# Designing a minibinder against a CarD family regulator

A lysine projected from a strand of the target, a CarD family transcriptional regulator from Bacillota, and offered a binder both a positive charge and a long hydrocarbon stem. Around it lay an exposed strand edge and a neighbouring helical surface. A 64-residue minibinder was the starting point for covering this site.

Target sequence: MFEKGDLVTYGCKGVCEVKNITTLNLEGIPKDRLYYEMQSMVNAGSRIFSPVGQEEKNAMRAVLTKEEAEELLGQLPECRLCWEKDERRREETYRRIINHSDARGMLCMIRTITDYGRERVLEGRRMPAMDSRYLKAAEDNLYAELSIAMEIPRSAFKEYMAARMGELSGALQAL

Starting binder: MKTKVIYEAKNKDGKKAVVIYDEENKKVSVQDVDGIEIMTSKKSLEYALEQLKLAGYDDIKKIN

Computed backbone of the complex, before any changes:
């Protein structure tokens, strides 16, 4: 169970702050049911109410600690997804990763899609729109979480990750 | 004249979500069995529909 002030990830909606635990006086809602009242840190205009007691079902988890984030980023050389030729199967994989707030999965998505997009640009082609949408969704959610955990400003974090992946990509291109 | 637009979204498992757009107040609510999201911004409807598609709700239709 989470408490007021906790930072969590919430399924595909990404990082939220728990602002309160409250009941709701809305039509069709049991008046004695408790909800987490959360503020989205990805979409500032969004307030989310989620039932207490369904945290696992709703893919709610604490934001990674600094140590956990550093360990995850240490795994970056091994973070790869198998590239499915079938676009629909790739999308199903991306949806599962994002909707379960799977941090390692999202890191693997970002690396794999970014590497693929680079290869297409070298061939004079563009990244498919589907893969591009899910890359943005994964970056929005995971980089918000990691920037908080690692205490690096969000505005600087995408460039930080690009530099780190660039070092890895240089080694990969030698192969 | 109604100021609220209602959408119903369904995923592959038959779960339903209801989106209510209050155009006058620029407020969007999204409700399903798992929770409620309330958004107050210029692009809230577009954002809500995009989020539903990310969550697997591919069958979205206006019902009023």
């Amino acid at each position: 169970m989470f408490e007021k002030g906790d930072l969590v990830t919430y399924g595909c909606k990404g990082v939220c702050e728990v602002k309160n635990i409250t009941t709701l006086n809305l039509e069709g809602i049991p008046k004695d049911r408790l909800y987490y009242e959360m503020q989205s840190m990805v979409n500032a205009g969004s307030r989310i109410f989620s039932p207490v007691g369904q945290e696992e079902k709703n893919a709610m988890r604490a934001v990674l600690t600094k140590e956990e984030a550093e360990e995850l980023l240490g795994q970056l050389p091994e973070c790869r997804l198998c590239w499915e030729k079938d676009e629909r199967r790739r999308e199903e994989t991306y949806r599962r990763i994002i909707n379960h707030s799977d941090a390692r999965g999202m890191l693997c998505m970002i690396r794999t899609i970014t590497d693929y997009g680079r290869e297409r640009v070298l061939e004079g082609r563009r990244m498919p729109a589907m893969d591009s949408r899910y890359l943005k969704a994964a970056e929005d959610n995971l980089y918000a979480e990691l920037s908080i955990a690692m205490e690096i400003p969000r505005s600087a974090f995408k460039e930080y990750m690009a530099a780190r992946m660039g070092e890895l990509s240089g080694a990969l291109q030698a192969l | 004249m109604k100021t609220k637009v209602i959408y119903e979204a369904k995923n592959k498992d038959g779960k339903k979500a209801v989106v209510i757009y209050d155009e006058e107040n620029k407020k969007v609510s999204v409700q399903d069995v798992d929770g409620i999201e309330i958004m107050t911004s210029k692009k809230s409807l577009e954002y809500a529909l995009e989020q539903l598609k990310l969550a697997g709700y591919d069958d979205i239709k206006k019902i009023n």

All structures and effects described here were computed, with each effect reflecting how a predicted interface was rated rather than any measurement.

The binder's fourth strand paired with the target's edge, with backbone hydrogen bonds running from Ile36, Ile38 and the adjoining Thr40 to target Phe49, Arg47 and Gly45. Binder Glu37 formed a salt bridge with the lysine, Lys13, while the binder's helix reached target Arg95, Asn99 and Tyr134. Each variant was made from the best design so far, called the incumbent, and compared with it.

## M39L

The predicted effect of M39L, on the binder's pairing strand, was positive. Methionine had rested against target Ser46, and leucine did the same. Elsewhere, binder Ile36 lost its packing against target Ile29, as did binder Glu37 against target Ser46. The less flexible leucine may have been easier to hold in place, but the contacts offered no clear explanation. This variant became the incumbent.

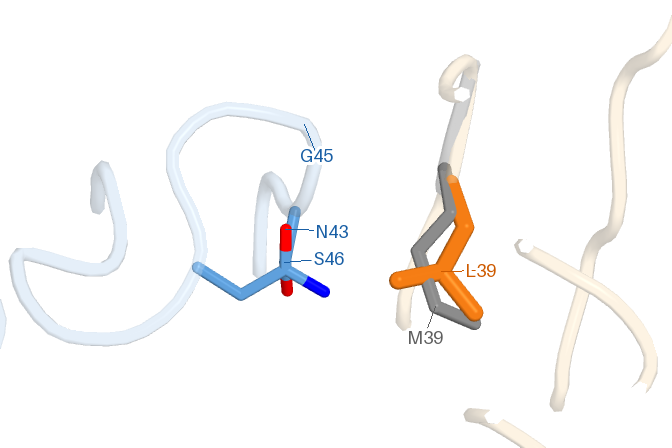
M39L beside target Asn43, Gly45 and Ser46, with the old side chain in gray, the new one in orange and target residues in blue. In every panel, a dashed line is a polar contact in that particular model; only those that persist from model to model count as bonds in the text.

## I36L

I36L, earlier on the same strand, left the prediction essentially unchanged. Leucine kept the backbone hydrogen bond to target Phe49 and also leaned against that residue. The added hydrophobic contact brought no evident benefit, so Ile36 stayed.

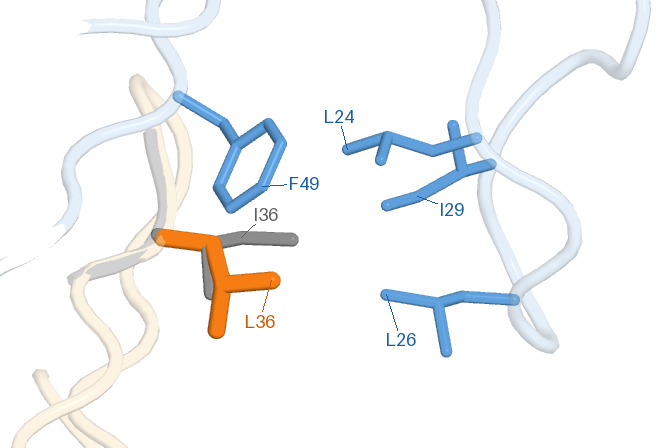
I36L with target Leu24, Leu26, Ile29 and Phe49.

## I38V/D58E

The I38V/D58E variant was expected to be a weaker binder and was set aside. On the strand, valine preserved the backbone bond to target Arg47. In the loop after the binder's helix, Asp58 had formed a salt bridge with target Arg95, whereas the longer glutamate found no lasting partner. Binder Lys53 also lost its backbone hydrogen bond to Arg95, and binder Lys15 came near the similarly charged target Lys57. A loosened hold on Arg95 was a plausible cause, although neither replacement was tested alone.

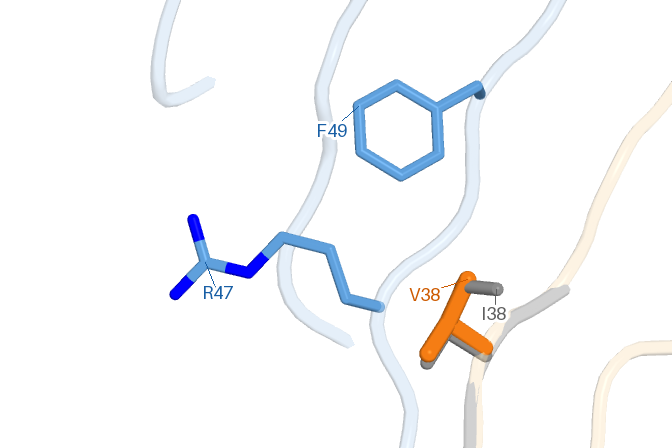
I38V with target Arg47 and Phe49.

## E37K/I38V

E37K/I38V, with both replacements on the pairing strand, produced a large predicted loss. Binder Glu37 had lain against target Lys13 and Ile48, paired with the lysine's charge and hydrogen-bonded to target Ser46. The variant could not be placed reliably on the target, so its contacts were unknown. Putting a positive charge opposite Lys13 probably turned attraction into repulsion, though I38V may have contributed. Neither replacement was kept.

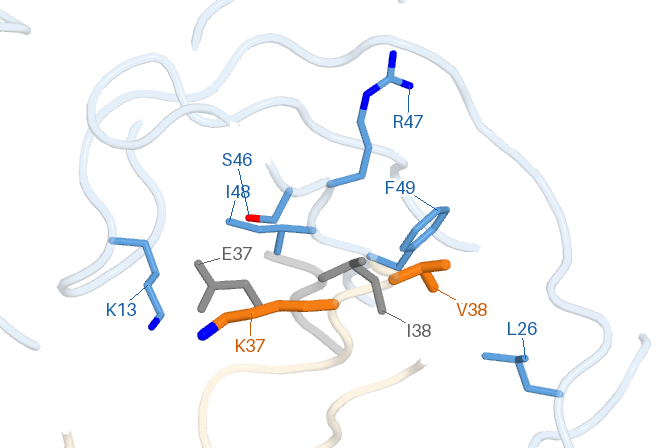
E37K/I38V with target Lys13, Leu26, Ser46, Arg47, Ile48 and Phe49.

## G35M/L54I

G35M/L54I came out ahead in the prediction. On the binder's strand, Gly35 had only grazed target Phe49 and Pro51. Methionine supplied a long, nonpolar side chain that reached target Tyr10, Lys13 and Ile48, where a ring and hydrocarbon groups offered a suitable surface.

In the binder's helix, Ile54 kept leucine's contact with target Tyr134 and its backbone hydrogen bond to Asn99, while exchanging Ala137 for Cys12. New hydrogen bonds joined binder Thr40 to the backbone of target Gly45 and binder Gln51 to target Lys13, although binder Lys53 approached the positive target Arg133. Filling the space beside the glycine was an appealing explanation, but the two replacements' contributions could not be separated. Both joined M39L in the new incumbent.

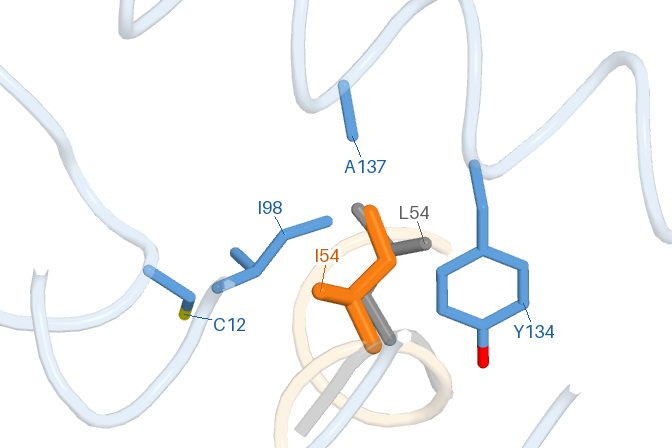
L54I with target Cys12, Ile98, Tyr134 and Ala137.

## D34Q

D34Q, in the loop leading into the pairing strand, was expected to reduce affinity sharply. Aspartate had made a salt bridge with target Lys57, while the neutral glutamine touched and hydrogen-bonded to target Asn58. Binder Val30 picked up contacts with target Leu26, Glu27 and Ile29, and binder Ile54 lost target Cys12 and Asn99. Such widespread changes suggested that the charge pair had helped position the whole binder. Asp34 was retained.

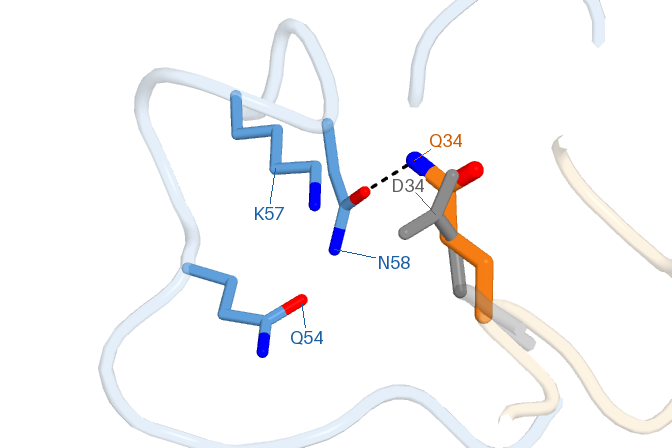
D34Q with target Gln54, Lys57 and Asn58.

## S44Q

For S44Q, in the binder's helix, the predicted effect was negative. Serine had no consistent target partner, and glutamine reached far enough to hydrogen-bond to target Asn43. Binder Asp34 also gained contacts with target Arg33, Pro51 and Gln54. However, binder Met35 lost its packing against target Lys13, as did binder Ile38 against target Phe49, and binder Thr40 gave up its extra bond to target Gly45. The new interactions seemed to come at the expense of the fit along the strand, and the variant was dropped.

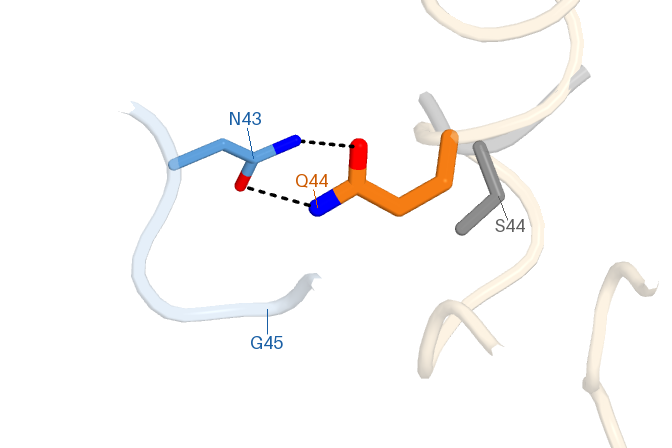
S44Q with target Asn43 and Gly45.

## I36V/K53R

I36V/K53R finished about level with the incumbent in the prediction and was not adopted. Valine kept the strand's backbone bond to target Phe49 and nestled against target Leu24, Ile29 and Phe49. In the helix, arginine preserved the backbone bond to target Arg95 without lysine's close approach to target Arg133. These changes looked chemically favorable, yet together they made no clear difference.

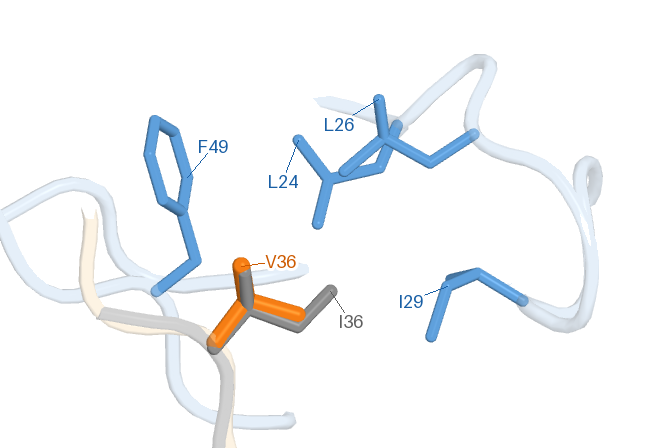
I36V with target Leu24, Leu26, Ile29 and Phe49.

## I36V

I36V alone had a neutral predicted effect. The smaller side chain met target Leu26, and the backbone remained bonded to target Phe49. As with leucine here, the result suggested that strand pairing mattered more than the exact hydrophobic shape. The incumbent stood.

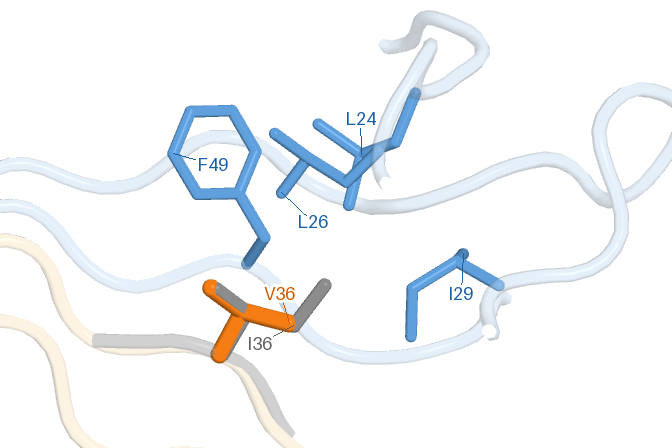
I36V near target Leu24, Leu26, Ile29 and Phe49.

## I38M

I38M was expected to leave affinity about the same. Methionine reproduced isoleucine's backbone bond to target Arg47 and its contact with target Phe49, while binder Ile36 regained target Ile29. Either nonpolar side chain apparently served at this strand position, and Ile38 stayed.

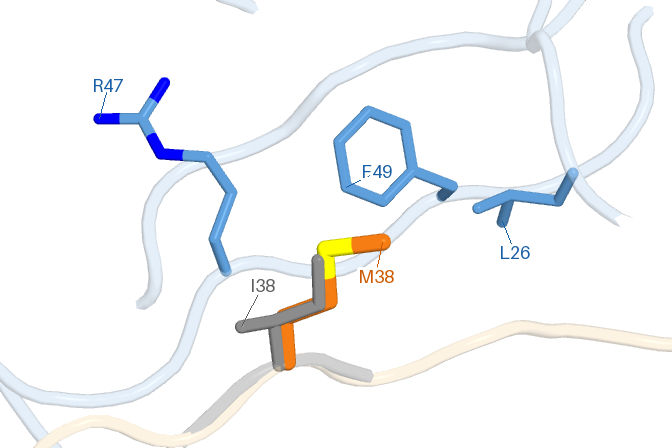
I38M with target Leu26, Arg47 and Phe49.

## I36V/S44Q

I36V/S44Q came out far behind in the prediction and was discarded. Valine again touched target Leu26 and held the bond to Phe49, while glutamine again bonded to target Asn43. As with S44Q alone, binder Ile38 slipped off target Phe49 and binder Thr40 lost its extra bond to target Gly45. This time, the bond from binder Gln51 to target Lys13 also disappeared. The single variants pointed to S44Q as the main liability, with valine perhaps making it harder to accommodate.

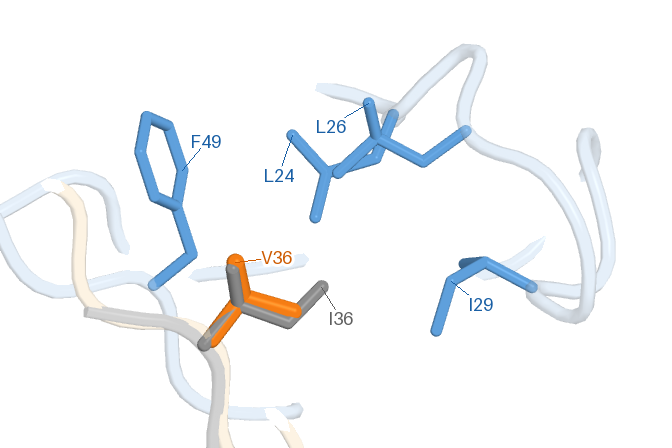
I36V alongside target Leu24, Leu26, Ile29 and Phe49.

## I36V/K61E

I36V/K61E brought neither a predicted gain nor a loss. Valine kept its backbone bond and lay against target Leu26 and Phe49. Position 61, on the binder's fifth strand, had no persistent target contact as lysine or glutamate, which probably explained why a charge reversal was tolerated there. Neither replacement was carried forward.

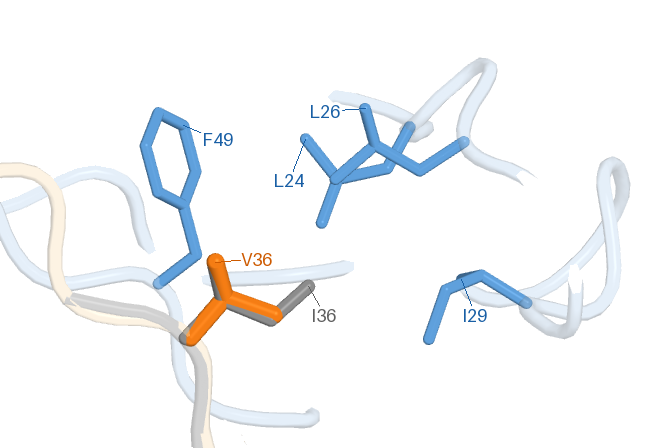
I36V shown with target Leu24, Leu26, Ile29 and Phe49.

## K53R

With K53R alone, the prediction hardly moved. Both side chains placed a positive charge near target Arg133, and the backbone hydrogen bond to target Arg95 persisted. The chemistry at this helix position was largely conserved, and the incumbent kept Lys53.

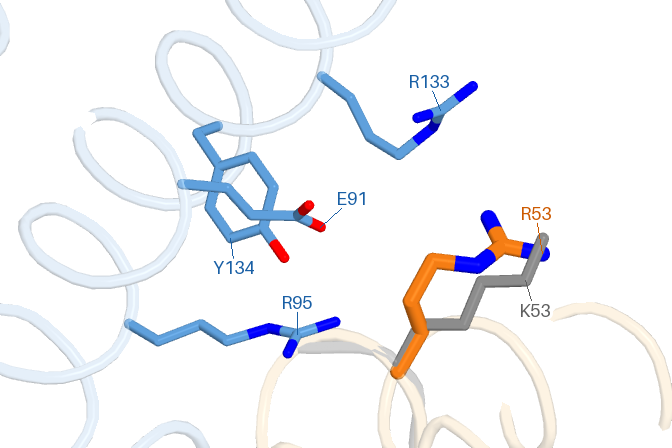
K53R with target Glu91, Arg95, Arg133 and Tyr134.

## E50W

The helix variant E50W was expected to bind about as well as the incumbent. Glutamate had rested against target Arg133 and formed a salt bridge with it. Tryptophan gave up the charge pair but covered target Arg133 and Tyr134. Binder Ile54 shifted from Tyr134 to target Ile98, and binder Asp58 no longer sat near the negative target Glu91. Broader packing may have offset the missing salt bridge. Glu50 remained.

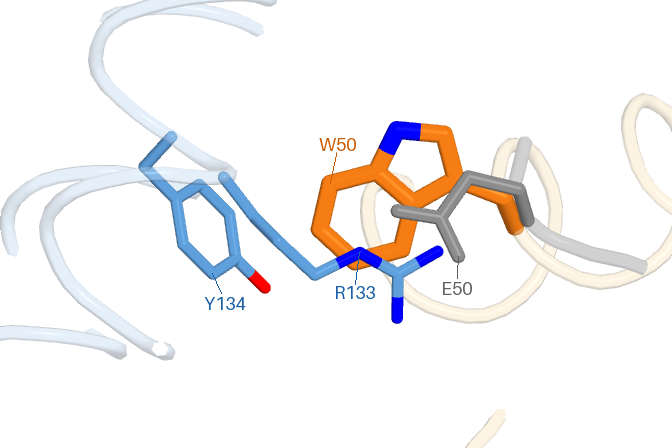
E50W with target Arg133 and Tyr134.

## L39I

L39I made no appreciable difference to the prediction. Leucine had pressed against target Ser46, whereas isoleucine only brushed target Asn43 and Gly45. Contact with Ser46 therefore seemed dispensable at this strand position, leaving leucine's earlier advantage over methionine unexplained. Leu39 was kept.

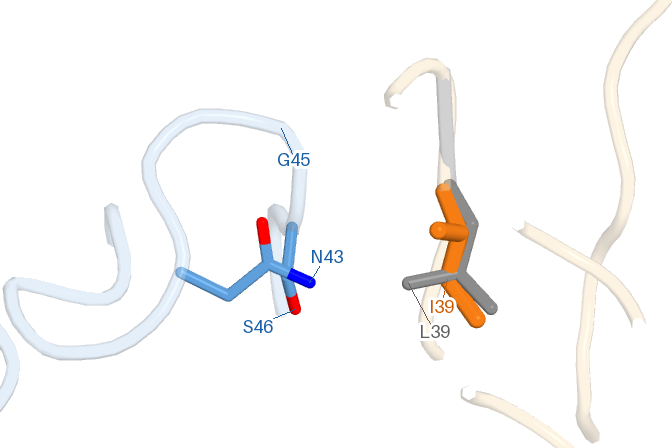
L39I with target Asn43, Gly45 and Ser46.

## T40H

The predicted effect of T40H, in the loop after the pairing strand, was negligible. Histidine maintained the backbone pairing with target Gly45 and replaced threonine's additional hydrogen bond with packing against the same residue. The exchange appeared roughly even, and the incumbent was unchanged.

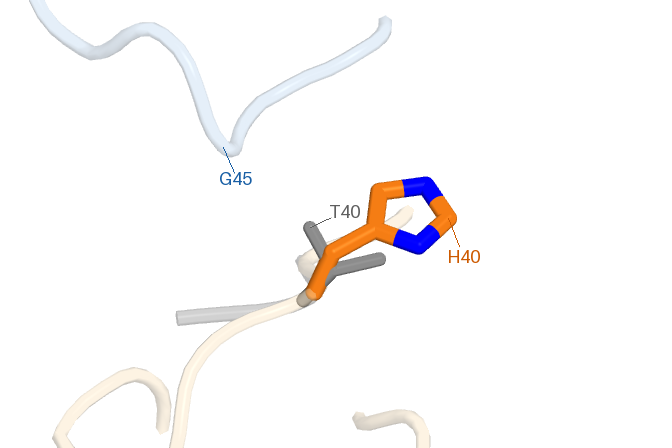
T40H with target Gly45.

## What this target wants from a binder

The best design was G35M/M39L/L54I, which had a confidently modelled interface and was expected to be a much stronger binder than the start.

Final binder: MKTKVIYEAKNKDGKKAVVIYDEENKKVSVQDVDMIEILTSKKSLEYALEQLKIAGYDDIKKIN

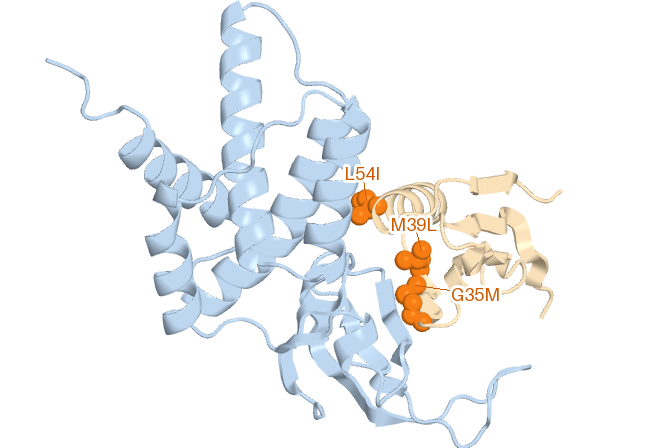
The final complex, with the target in pale blue, the binder in pale orange and the side chains of G35M/M39L/L54I as orange spheres.

The predictions favored a binder whose backbone at positions 36, 38 and 40 paired with the target's edge. Side chains there had some freedom: isoleucine, leucine or valine at 36, isoleucine or methionine at 38, and threonine or histidine at 40. At 39, leucine was preferred to methionine, and isoleucine did about as well as leucine. Nonpolar Met35 and Ile54 were favored as a pair, the first against target Tyr10, Lys13 and Ile48 and the second against target Cys12 and Tyr134.

The predictions also favored keeping the binder's acidic Asp34, Glu37 and Asp58 opposite target Lys57, Lys13 and Arg95, although only Asp34 was tested in isolation. They argued against neutralizing position 34, and probably against reversing the charge at 37 or lengthening the side chain at 58. At 44 they preferred the small serine to glutamine, whose added hydrogen bond came with lost contacts along the pairing strand.